# Varying an antibody against an archaeal CoA-binding domain protein

The target was a CoA-binding domain-containing protein from Archaea: MSPREILKKYDVIAFVGASKSPEKEAYTVPAYMKEHGYTIIPVNPTADQILGEKAYKSLTDLPPELAKKVDIVDVFRPSEELPQVAGQVIEMRKKYGRPYAFWAQLGLENEEAKRMLSENKIPYVMNACLRVVHKLL

The starting binder was an antibody Fv, made of heavy-chain and light-chain variable domains: VH: EVQLVQSGAEVKKPGSSVKVSCKASGGSFSRDAISWVRQAPGQGLEWMGGINLIFRTANYAQKFQGRVTITADESTSTAYMELSSLRSEDTAVYYCARQLRGETRDIIWGQGTLVTVSS VL: NFMLTQPHSVSESPGKTVTISCTRSSGNIEENAFYWYQQRPGSAPTTVIYRYSFRASGVPDRFSGSIDSSSNSASLTISGLKTEDEADYYCQSFDESLNIVVFGGGTKLTVL

The two are predicted to dock like this:
């Protein structure tokens, strides 16, 4: 499934590493997606609210009724942390049958995370900006 | 085929409440965002509030805070808007609107429900 | 909070072209989703344009949407006007930080 097909088909995105700072891509990309009809779930260990949405401390802190609705996990975290997030996504997939896709933003990729996701048959995109791909729709 | 069907017209006395229903067909209701918009006679469209079923949270326009309650029943695929403490200026057609998910993200409107508030 | 301002009415002859404007009072119009609705007398609104320039299903090619960043405004353009286009037209945008929807005041199009 191509990056464009993922964005056409799905509409609920959990943003791991979302920021409340309006100057950062980790704020402006989620803002753009929310404005374009996507449901966003900010994940940030210290913020209570981002872009008018309740923020959760981690993927594992999502209540089950919300976690089972996540389509895409999008990551704004350093490349070396991607395997840890991929592991959480794999566990969510086993428990809830979701998410359907893992997405790491521009400049972020990790070979171990790619292997983990492939072995568990989870589609992924790395080193790409959600906003840039969405503008090409 | 996606459709929104609203409950029938109502006549109410000042001070009472009205609850309008909006039944969705087609698509996945449990993931929907439903807005409520009203239109007084000869006037424009006025957003009252909405509900996002992913979060099961309602959000309201400031003008209607405290008077409007928006809810949904996923088992019947039906959204509700209840407006309390009715006044004559609440006489309007009340619409529900649903944002389609997926590729188009178009917005589909219900047929409208006339609520008349008169003594 | 922002407002969306539309002309109260516009008129034009069949076969001609009309443009309906919608000006956003604050914030950047380019960074917000933008919609146009048509409402014929006695009917519910229907979507004409979603996300600035995309036509809703079944909307003829003679309807188009555009934006002008310098005036912070959007425009709905209808070419080849038909009598069936006579309706009220509303613009709408969204404030993501407050989770509110804002409608313009509406424009009555008369086809003479």
């Amino acid at each position: 499934m191509s990056p464009r097909e993922i964005l056409k088909k799905y509409d609920v995105i959990a943003f791991v590493g979302a920021s409340k700072s309006p100057e950062k891509e980790a704020y402006t990309v989620p803002a753009y997606m929310k404005e374009h009809g996507y449901t966003i779930i900010p994940v940030n260990p210290t913020a209570d609210q981002i872009l008018g949405e309740k923020a959760y401390k981690s993927l594992t802190d999502l209540p089950p009724e919300l976690a089972k609705k996540v389509d895409i996990v999008d990551v704004f975290r350093p490349s070396e942390e991607l395997p840890q997030v991929a592991g959480q996504v794999i566990e969510m997939r086993k428990k809830y049958g979701r998410p359907y896709a893992f997405w790491a933003q521009l400049g972020l990729e990790n070979e171990e995370a790619k292997r983990m996701l492939s072995e568990n048959k989870i589609p992924y995109v790395m080193n790409a900006c959600l906003r840039v791909v969405h503008k090409l729709l | 085929e996606v459709q929104l069907v609203q409950s029938g017209a109502e006549v109410k006395k000042p001070g009472s409440s009205v609850k309008v229903s909006c039944k969705a067909s087609g698509g996945s209701f449990s993931r929907d965002a439903i807005s409520w918009v009203r239109q007084a006679p000869g006037q424009g469209l006025e957003w009252m509030g909405g509900i996002n079923l992913i979060f099961r949270t309602a959000n309201y326009a400031q003008k209607f805070q405290g008077r409007v309650t928006i809810t949904a029943d996923e088992s019947t695929s039906t959204a509700y808007m209840e407006l309390s403490s009715l006044r004559s200026e609440d006489t309007a057609v009340y619409y529900c609107a649903r944002q389609l998910r997926g590729e188009t993200r178009d917005i589909i409107w219900g047929q409208g429900t006339l609520v008349t508030v008169s003594s | 909070n922002f407002m969306l301002t539309q002309p109260h009415s516009v008129s034009e002859s069949p076969g001609k072209t009309v443009t309906i404007s919608c000006t956003r009072s604050s914030g950047n119009i380019e960074e917000n989703a933008f919609y146009w609705y048509q409402q014929r007398p006695g009917s519910a609104p229907t979507t004409v344009i979603y996300r600035y320039s995309f036509r809703a299903s079944g909307v003829p090619d003679r309807f188009s949407g555009s934006i002008d960043s310098s005036s912070n405004s959007a425009s709905l353009t209808i070419s080849g006007l038909k009598t069936e286009d006579e309706a009220d037209y509303y613009c709408q945008s969204f404030d993501e930080s407050l989770n509110i929807v804002v409608f313009g005041g509406g424009t009555k199009l008369t086809v003479l």

The site combined helical residues of the target, including K8 and K34 to H36, with the strand residues V12 and T39 to I41. Loops contributed Y10, D11, G37 and Y38, while K69 and D71 formed a further charged patch. Residues are numbered sequentially along each chain, without an antibody numbering scheme.

Nothing was measured in the lab: all structures and effects on binding were computed. Each round applied one or more mutations to the best design so far.

## Round 1: heavy-chain L53->D

Heavy-chain L53->D, in CDR-H2, was predicted to be severely damaging and was dropped. The leucine had hydrogen-bonded to target K69 through its backbone. An aspartate near a lysine might look attractive, but the variant could not be placed reliably on the target, so its contacts offered no explanation.

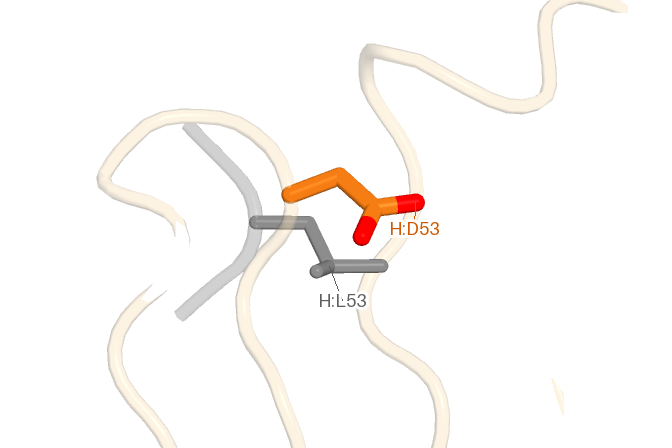
Heavy-chain L53->D, with the old side chain gray and the new one orange; target residues, blue in close-ups, are too distant to appear here. Only one of the repeated predictions is pictured each time, with dashes for its possible hydrogen bonds; only those that persist from model to model count as bonds in the text.

## Round 2: light-chain E31->G/N32->K

The CDR-L1 pair, light-chain E31->G/N32->K, was expected to enhance affinity greatly, and this became the best design so far. Light-chain E31 had only grazed target E35, and the glycine lay just within reach of target Y32 and H36. Light-chain K32 rested against target E35 as the asparagine had, though without its backbone hydrogen bond.

Removing an acid and adding a base plausibly suited the negative charge of E35. This round alone could not divide the credit between the mutations.

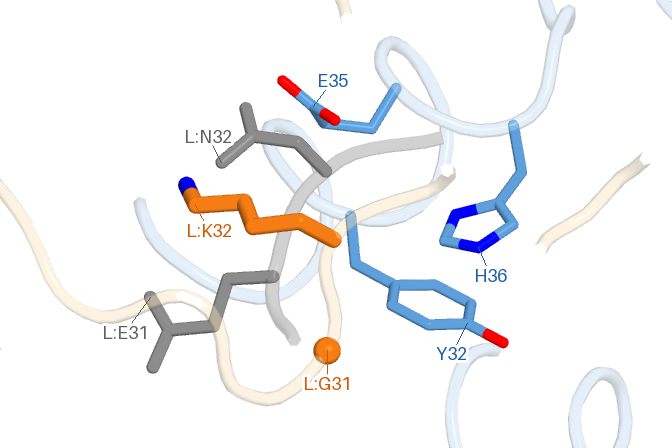
Light-chain E31->G/N32->K with target Y32, E35 and H36.

## Round 3: heavy-chain E103->D/R105->E

In CDR-H3, heavy-chain E103->D/R105->E brought a large predicted loss and was discarded. Heavy-chain E103 had lain against target K8, their backbones hydrogen-bonded, while heavy-chain R105 had hydrogen-bonded to target Y38 and the backbone of Y10.

No trustworthy arrangement of the complex emerged. Glutamate cannot replace arginine as a hydrogen-bond donor, which may have mattered, but the shorter side chain at position 103 could also have contributed.

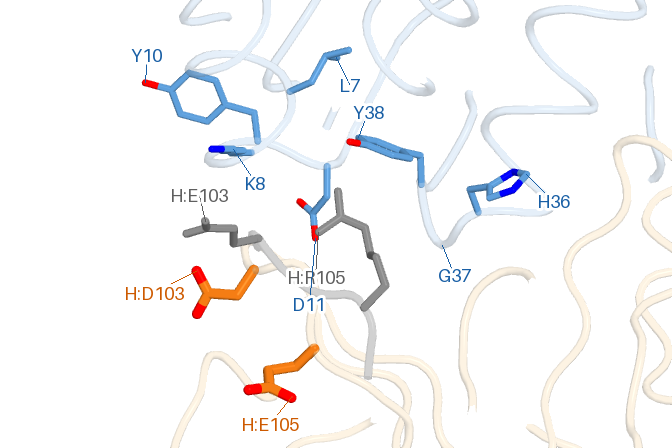
Heavy-chain E103->D/R105->E near target K8, Y10, D11 and Y38.

## Round 4: light-chain G31->E

Restoring the glutamate with light-chain G31->E was predicted to be tolerated, with little change either way, so glycine stayed. Where glycine had scarcely met the target, glutamate leaned on Y32 and formed salt bridges with target R131 and K135. Meanwhile, light-chain R51 lost its packing against target H36.

Because either residue served at position 31 once the neighbouring lysine was present, the predicted gain in round 2 appeared to come mainly from light-chain N32->K.

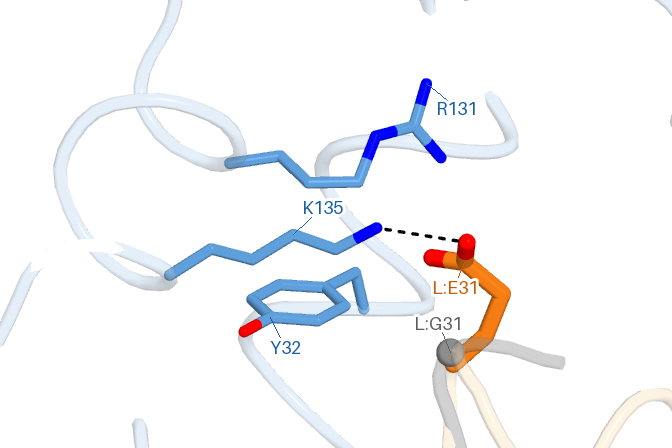
Light-chain G31->E with target Y32, R131 and K135.

## Round 5: heavy-chain G102->Q

Heavy-chain G102->Q was expected to reduce affinity sharply and was not kept. This CDR-H3 glycine had skimmed target K8, K9 and D11, whereas glutamine brushed only K8. Next door, heavy-chain E103 lost its backbone hydrogen bond to K8, although light-chain K32 gained a salt bridge with target E35. Glycine permits backbone shapes that other residues resist, and the loop may have needed that freedom.

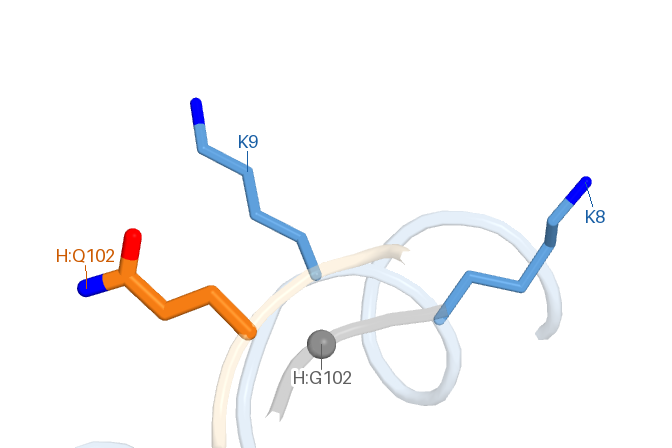
Heavy-chain G102->Q beside target K8 and K9.

## Round 6: light-chain F94->R

Light-chain F94->R, in CDR-L3, gave a predicted loss, so phenylalanine remained. Its ring had rested on target K34, while the arginine made only glancing contact with E35. Light-chain R51 also stopped packing against target H134, and light-chain E96 was no longer close to the like charge of target E35. A ring can cover the hydrocarbon part of a lysine, so it probably suited K34 better than another positive charge.

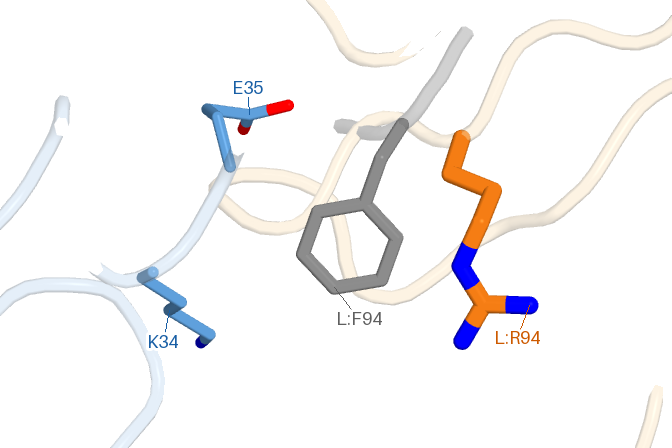
Light-chain F94->R with target K34 and E35.

## Round 7: heavy-chain I54->V / light-chain N99->T

Together, heavy-chain I54->V / light-chain N99->T were predicted to be highly damaging, and neither was retained. In CDR-H2, valine kept the isoleucine's contacts with target V12 and T39 but lost K69. In CDR-L3, threonine gave up the asparagine's hydrogen bonds to target K34 and the G52 backbone.

Hydrogen bonds appeared elsewhere, while some light-chain packing against target E35, H36 and H134 vanished. Both mutations looked conservative, yet both removed contacts, and their effects could not be separated.

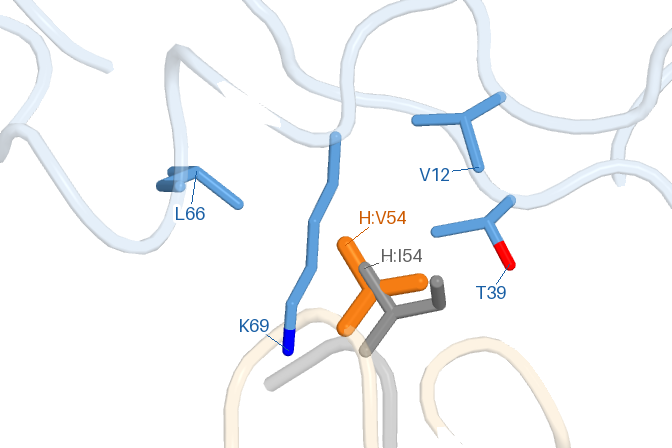
Heavy-chain I54->V among target V12, T39, L66 and K69.

## Round 8: heavy-chain R105->W

Heavy-chain R105->W was expected to reduce affinity and was set aside. Tryptophan lay against target D11, G37 and Y38, but lacked the arginine's hydrogen bonds to Y38 and the Y10 backbone. The backbone link between heavy-chain E103 and target K8 also disappeared, though light-chain R51 gained a hydrogen bond to the backbone of target H36. Bulk seemed a poor substitute for arginine's polar tip.

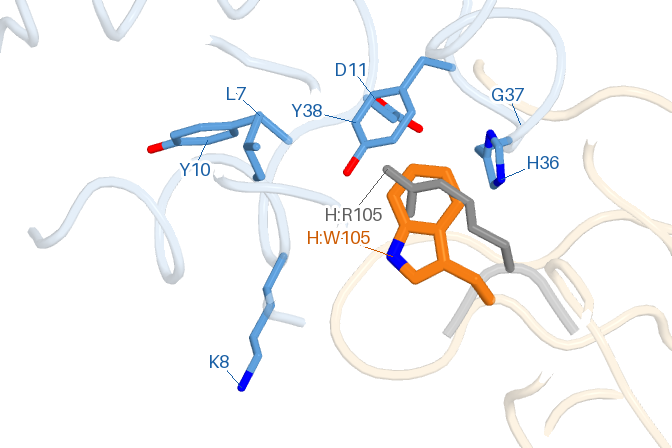
Heavy-chain R105->W near target Y10, D11, G37 and Y38.

## Round 9: heavy-chain F55->L

Heavy-chain F55->L, in CDR-H2, was predicted to be advantageous and joined the best design so far. Phenylalanine had spread across target T39, I41, E53 and L66, whereas leucine touched only T39. The contacts alone did not explain the improvement. Perhaps the smaller, more flexible side chain fitted beside the target's strand with less strain.

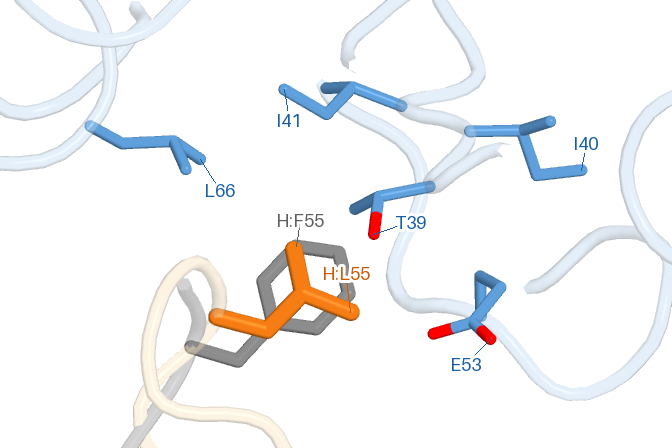
Heavy-chain F55->L with target T39, I41, E53 and L66.

## Round 10: heavy-chain L55->Y

At the same position, heavy-chain L55->Y produced a large predicted loss, and leucine stayed. Tyrosine reached beyond target T39 to I41, E53 and L66, and added a hydrogen bond to the I40 backbone.

Around target E35, however, light-chain A33 lost a backbone hydrogen bond and light-chain F94 lost contact, while light-chain E96 gained packing. One reading is that an aromatic ring at heavy-chain position 55 made local contacts at the expense of the overall fit.

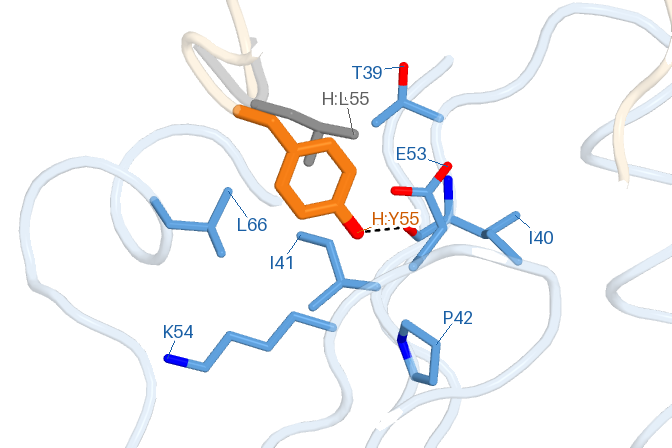
Heavy-chain L55->Y with target T39, I40, I41, E53 and L66.

## Round 11: heavy-chain R31->S

The CDR-H1 mutation heavy-chain R31->S was expected to reduce affinity greatly and was rejected. Arginine had formed a salt bridge with target D71 and a hydrogen bond to the K69 backbone, while serine made no lasting contact. Those interactions apparently outweighed any repulsion between the arginine and nearby target R98.

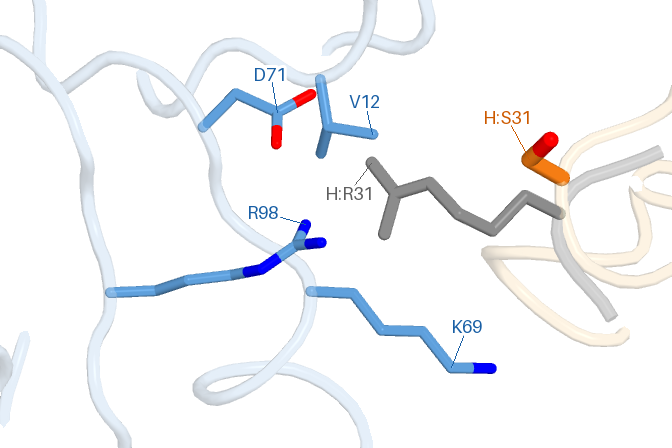
Heavy-chain R31->S near target V12, K69, D71 and R98.

## Round 12: light-chain E96->A

Light-chain E96->A, in CDR-L3, brought a predicted gain and was carried forward. The glutamate had touched target K34 but also sat near the negative charge of E35. Alanine kept the backbone hydrogen bond to K34 and nestled against both residues, although light-chain A33 lost its contacts with E35. Relief of charge repulsion was the likely benefit, consistent with round 2.

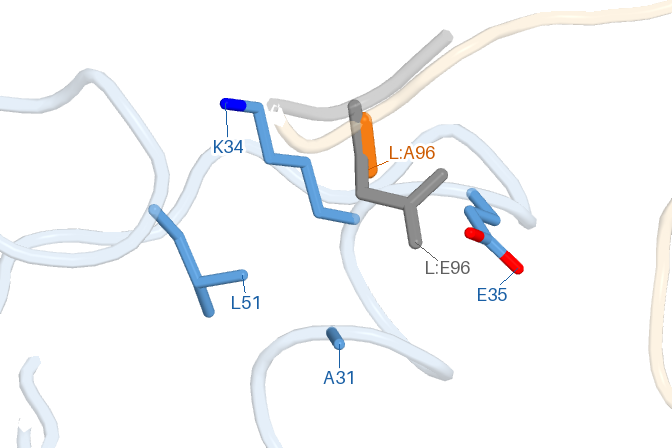
Light-chain E96->A with target A31, K34, E35 and L51.

## Round 13: heavy-chain L55->A

Heavy-chain L55->A was predicted to be damaging, so leucine was retained. Alanine lost the contact with target T39 and found no stable replacement. Taken with phenylalanine and tyrosine, this suggested a preferred size: long enough to reach T39, but without the bulk of an aromatic ring.

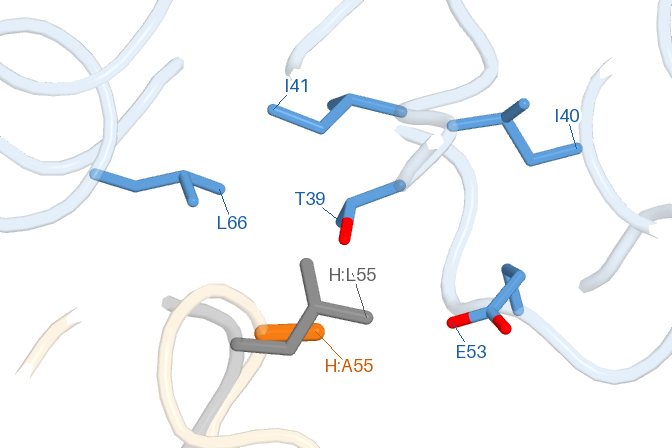
Heavy-chain L55->A with target T39, I41, E53 and L66.

## Round 14: heavy-chain G102->E

Heavy-chain G102->E was expected to reduce affinity and was dropped. In the best design so far, the glycine's backbone hydrogen-bonded to target D11, whereas glutamate held no persistent contact. Repulsion from D11 was possible, but neutral glutamine had also fared poorly here, so a need for glycine's small size or flexibility better fitted both results.

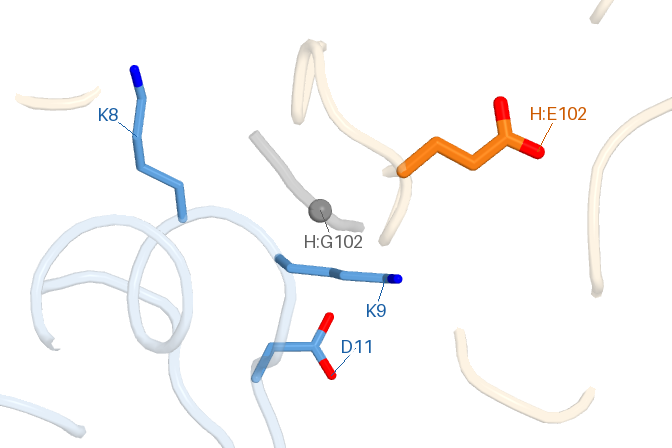
Heavy-chain G102->E beside target K8, K9 and D11.

## Round 15: heavy-chain R105->Y / light-chain A33->R

Combining heavy-chain R105->Y / light-chain A33->R led to a large predicted loss, and both were discarded. Tyrosine kept none of the arginine's interactions with target Y10 and Y38, nor the salt bridge it had by then formed with D11. In CDR-L1, the new arginine touched target G37, where alanine had touched H36.

Heavy-chain R101 picked up a salt bridge with D11, but heavy-chain G102 and E103 lost their backbone bonds to the target. The disruption resembled round 8, though the light-chain mutation may have shared responsibility.

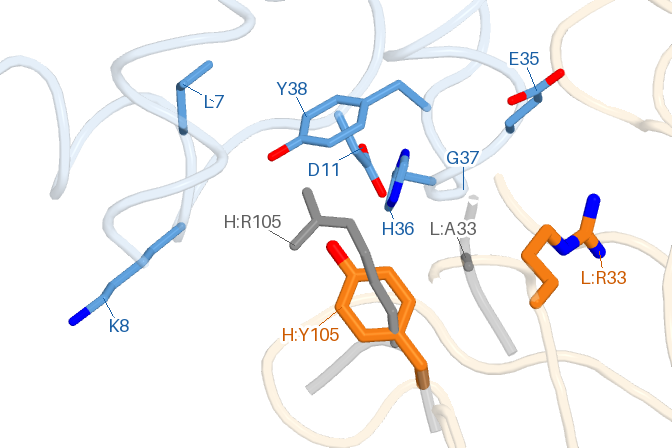
Heavy-chain R105->Y / light-chain A33->R near target K8, D11, H36, G37 and Y38.

## Round 16: heavy-chain Q99->S

Heavy-chain Q99->S, in CDR-H3, was predicted to be tolerated, but offered no clear advantage and was not adopted. Glutamine had only brushed target G37, and serine made no sustained contact. This side chain probably contributed little to the interface.

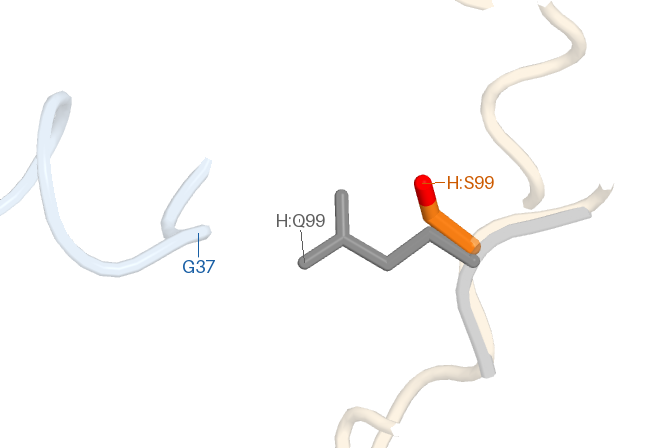
Heavy-chain Q99->S with target G37.

## The best design overall

The best design came from round 12 and combined heavy-chain F55->L with light-chain E31->G/N32->K/E96->A. It showed a large predicted gain over the start, and its interface was modelled with confidence.

Its sequence was: VH: EVQLVQSGAEVKKPGSSVKVSCKASGGSFSRDAISWVRQAPGQGLEWMGGINLILRTANYAQKFQGRVTITADESTSTAYMELSSLRSEDTAVYYCARQLRGETRDIIWGQGTLVTVSS VL: NFMLTQPHSVSESPGKTVTISCTRSSGNIEGKAFYWYQQRPGSAPTTVIYRYSFRASGVPDRFSGSIDSSSNSASLTISGLKTEDEADYYCQSFDASLNIVVFGGGTKLTVL

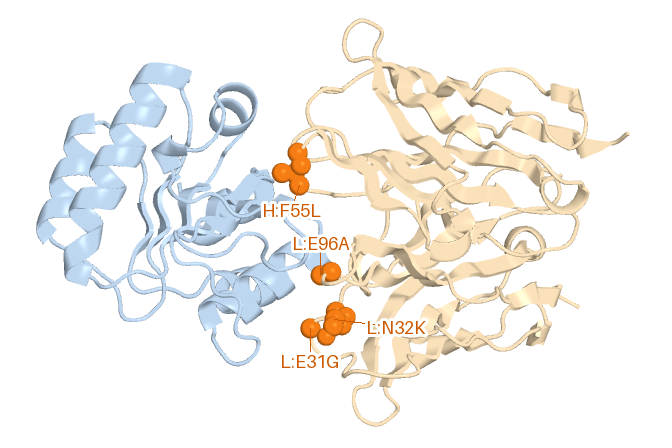
The whole final complex, with the target pale blue, the binder pale orange and side chains that differ from the start as orange spheres.

## What this target wants from a binder

On the heavy chain, the predictions favored arginine at positions 31 and 105, where a long, positive side chain could pair with target D71 or D11, respectively, and donate hydrogen bonds to the target's backbone. They favored glycine at 102, beside the backbone link from heavy-chain E103 to target K8. In CDR-H2 they preferred aliphatic residues, with leucine at 53 and a medium-sized leucine at 55 against target T39.

On the light chain, they favored a less negative surface facing target E35, with lysine at 32 and alanine at 96, plus phenylalanine at 94 against target K34. Heavy-chain I54 and light-chain N99 looked worth keeping, though they were changed only together. Light-chain position 31 and heavy-chain position 99 accepted the alternatives tried.

The predictions argued against replacing heavy-chain R31 or R105, adding a side chain at heavy-chain 102, putting an acid at heavy-chain 53, or using an aromatic ring or alanine at heavy-chain 55. Suitable charge and size appeared to matter more than how much of the target a side chain touched.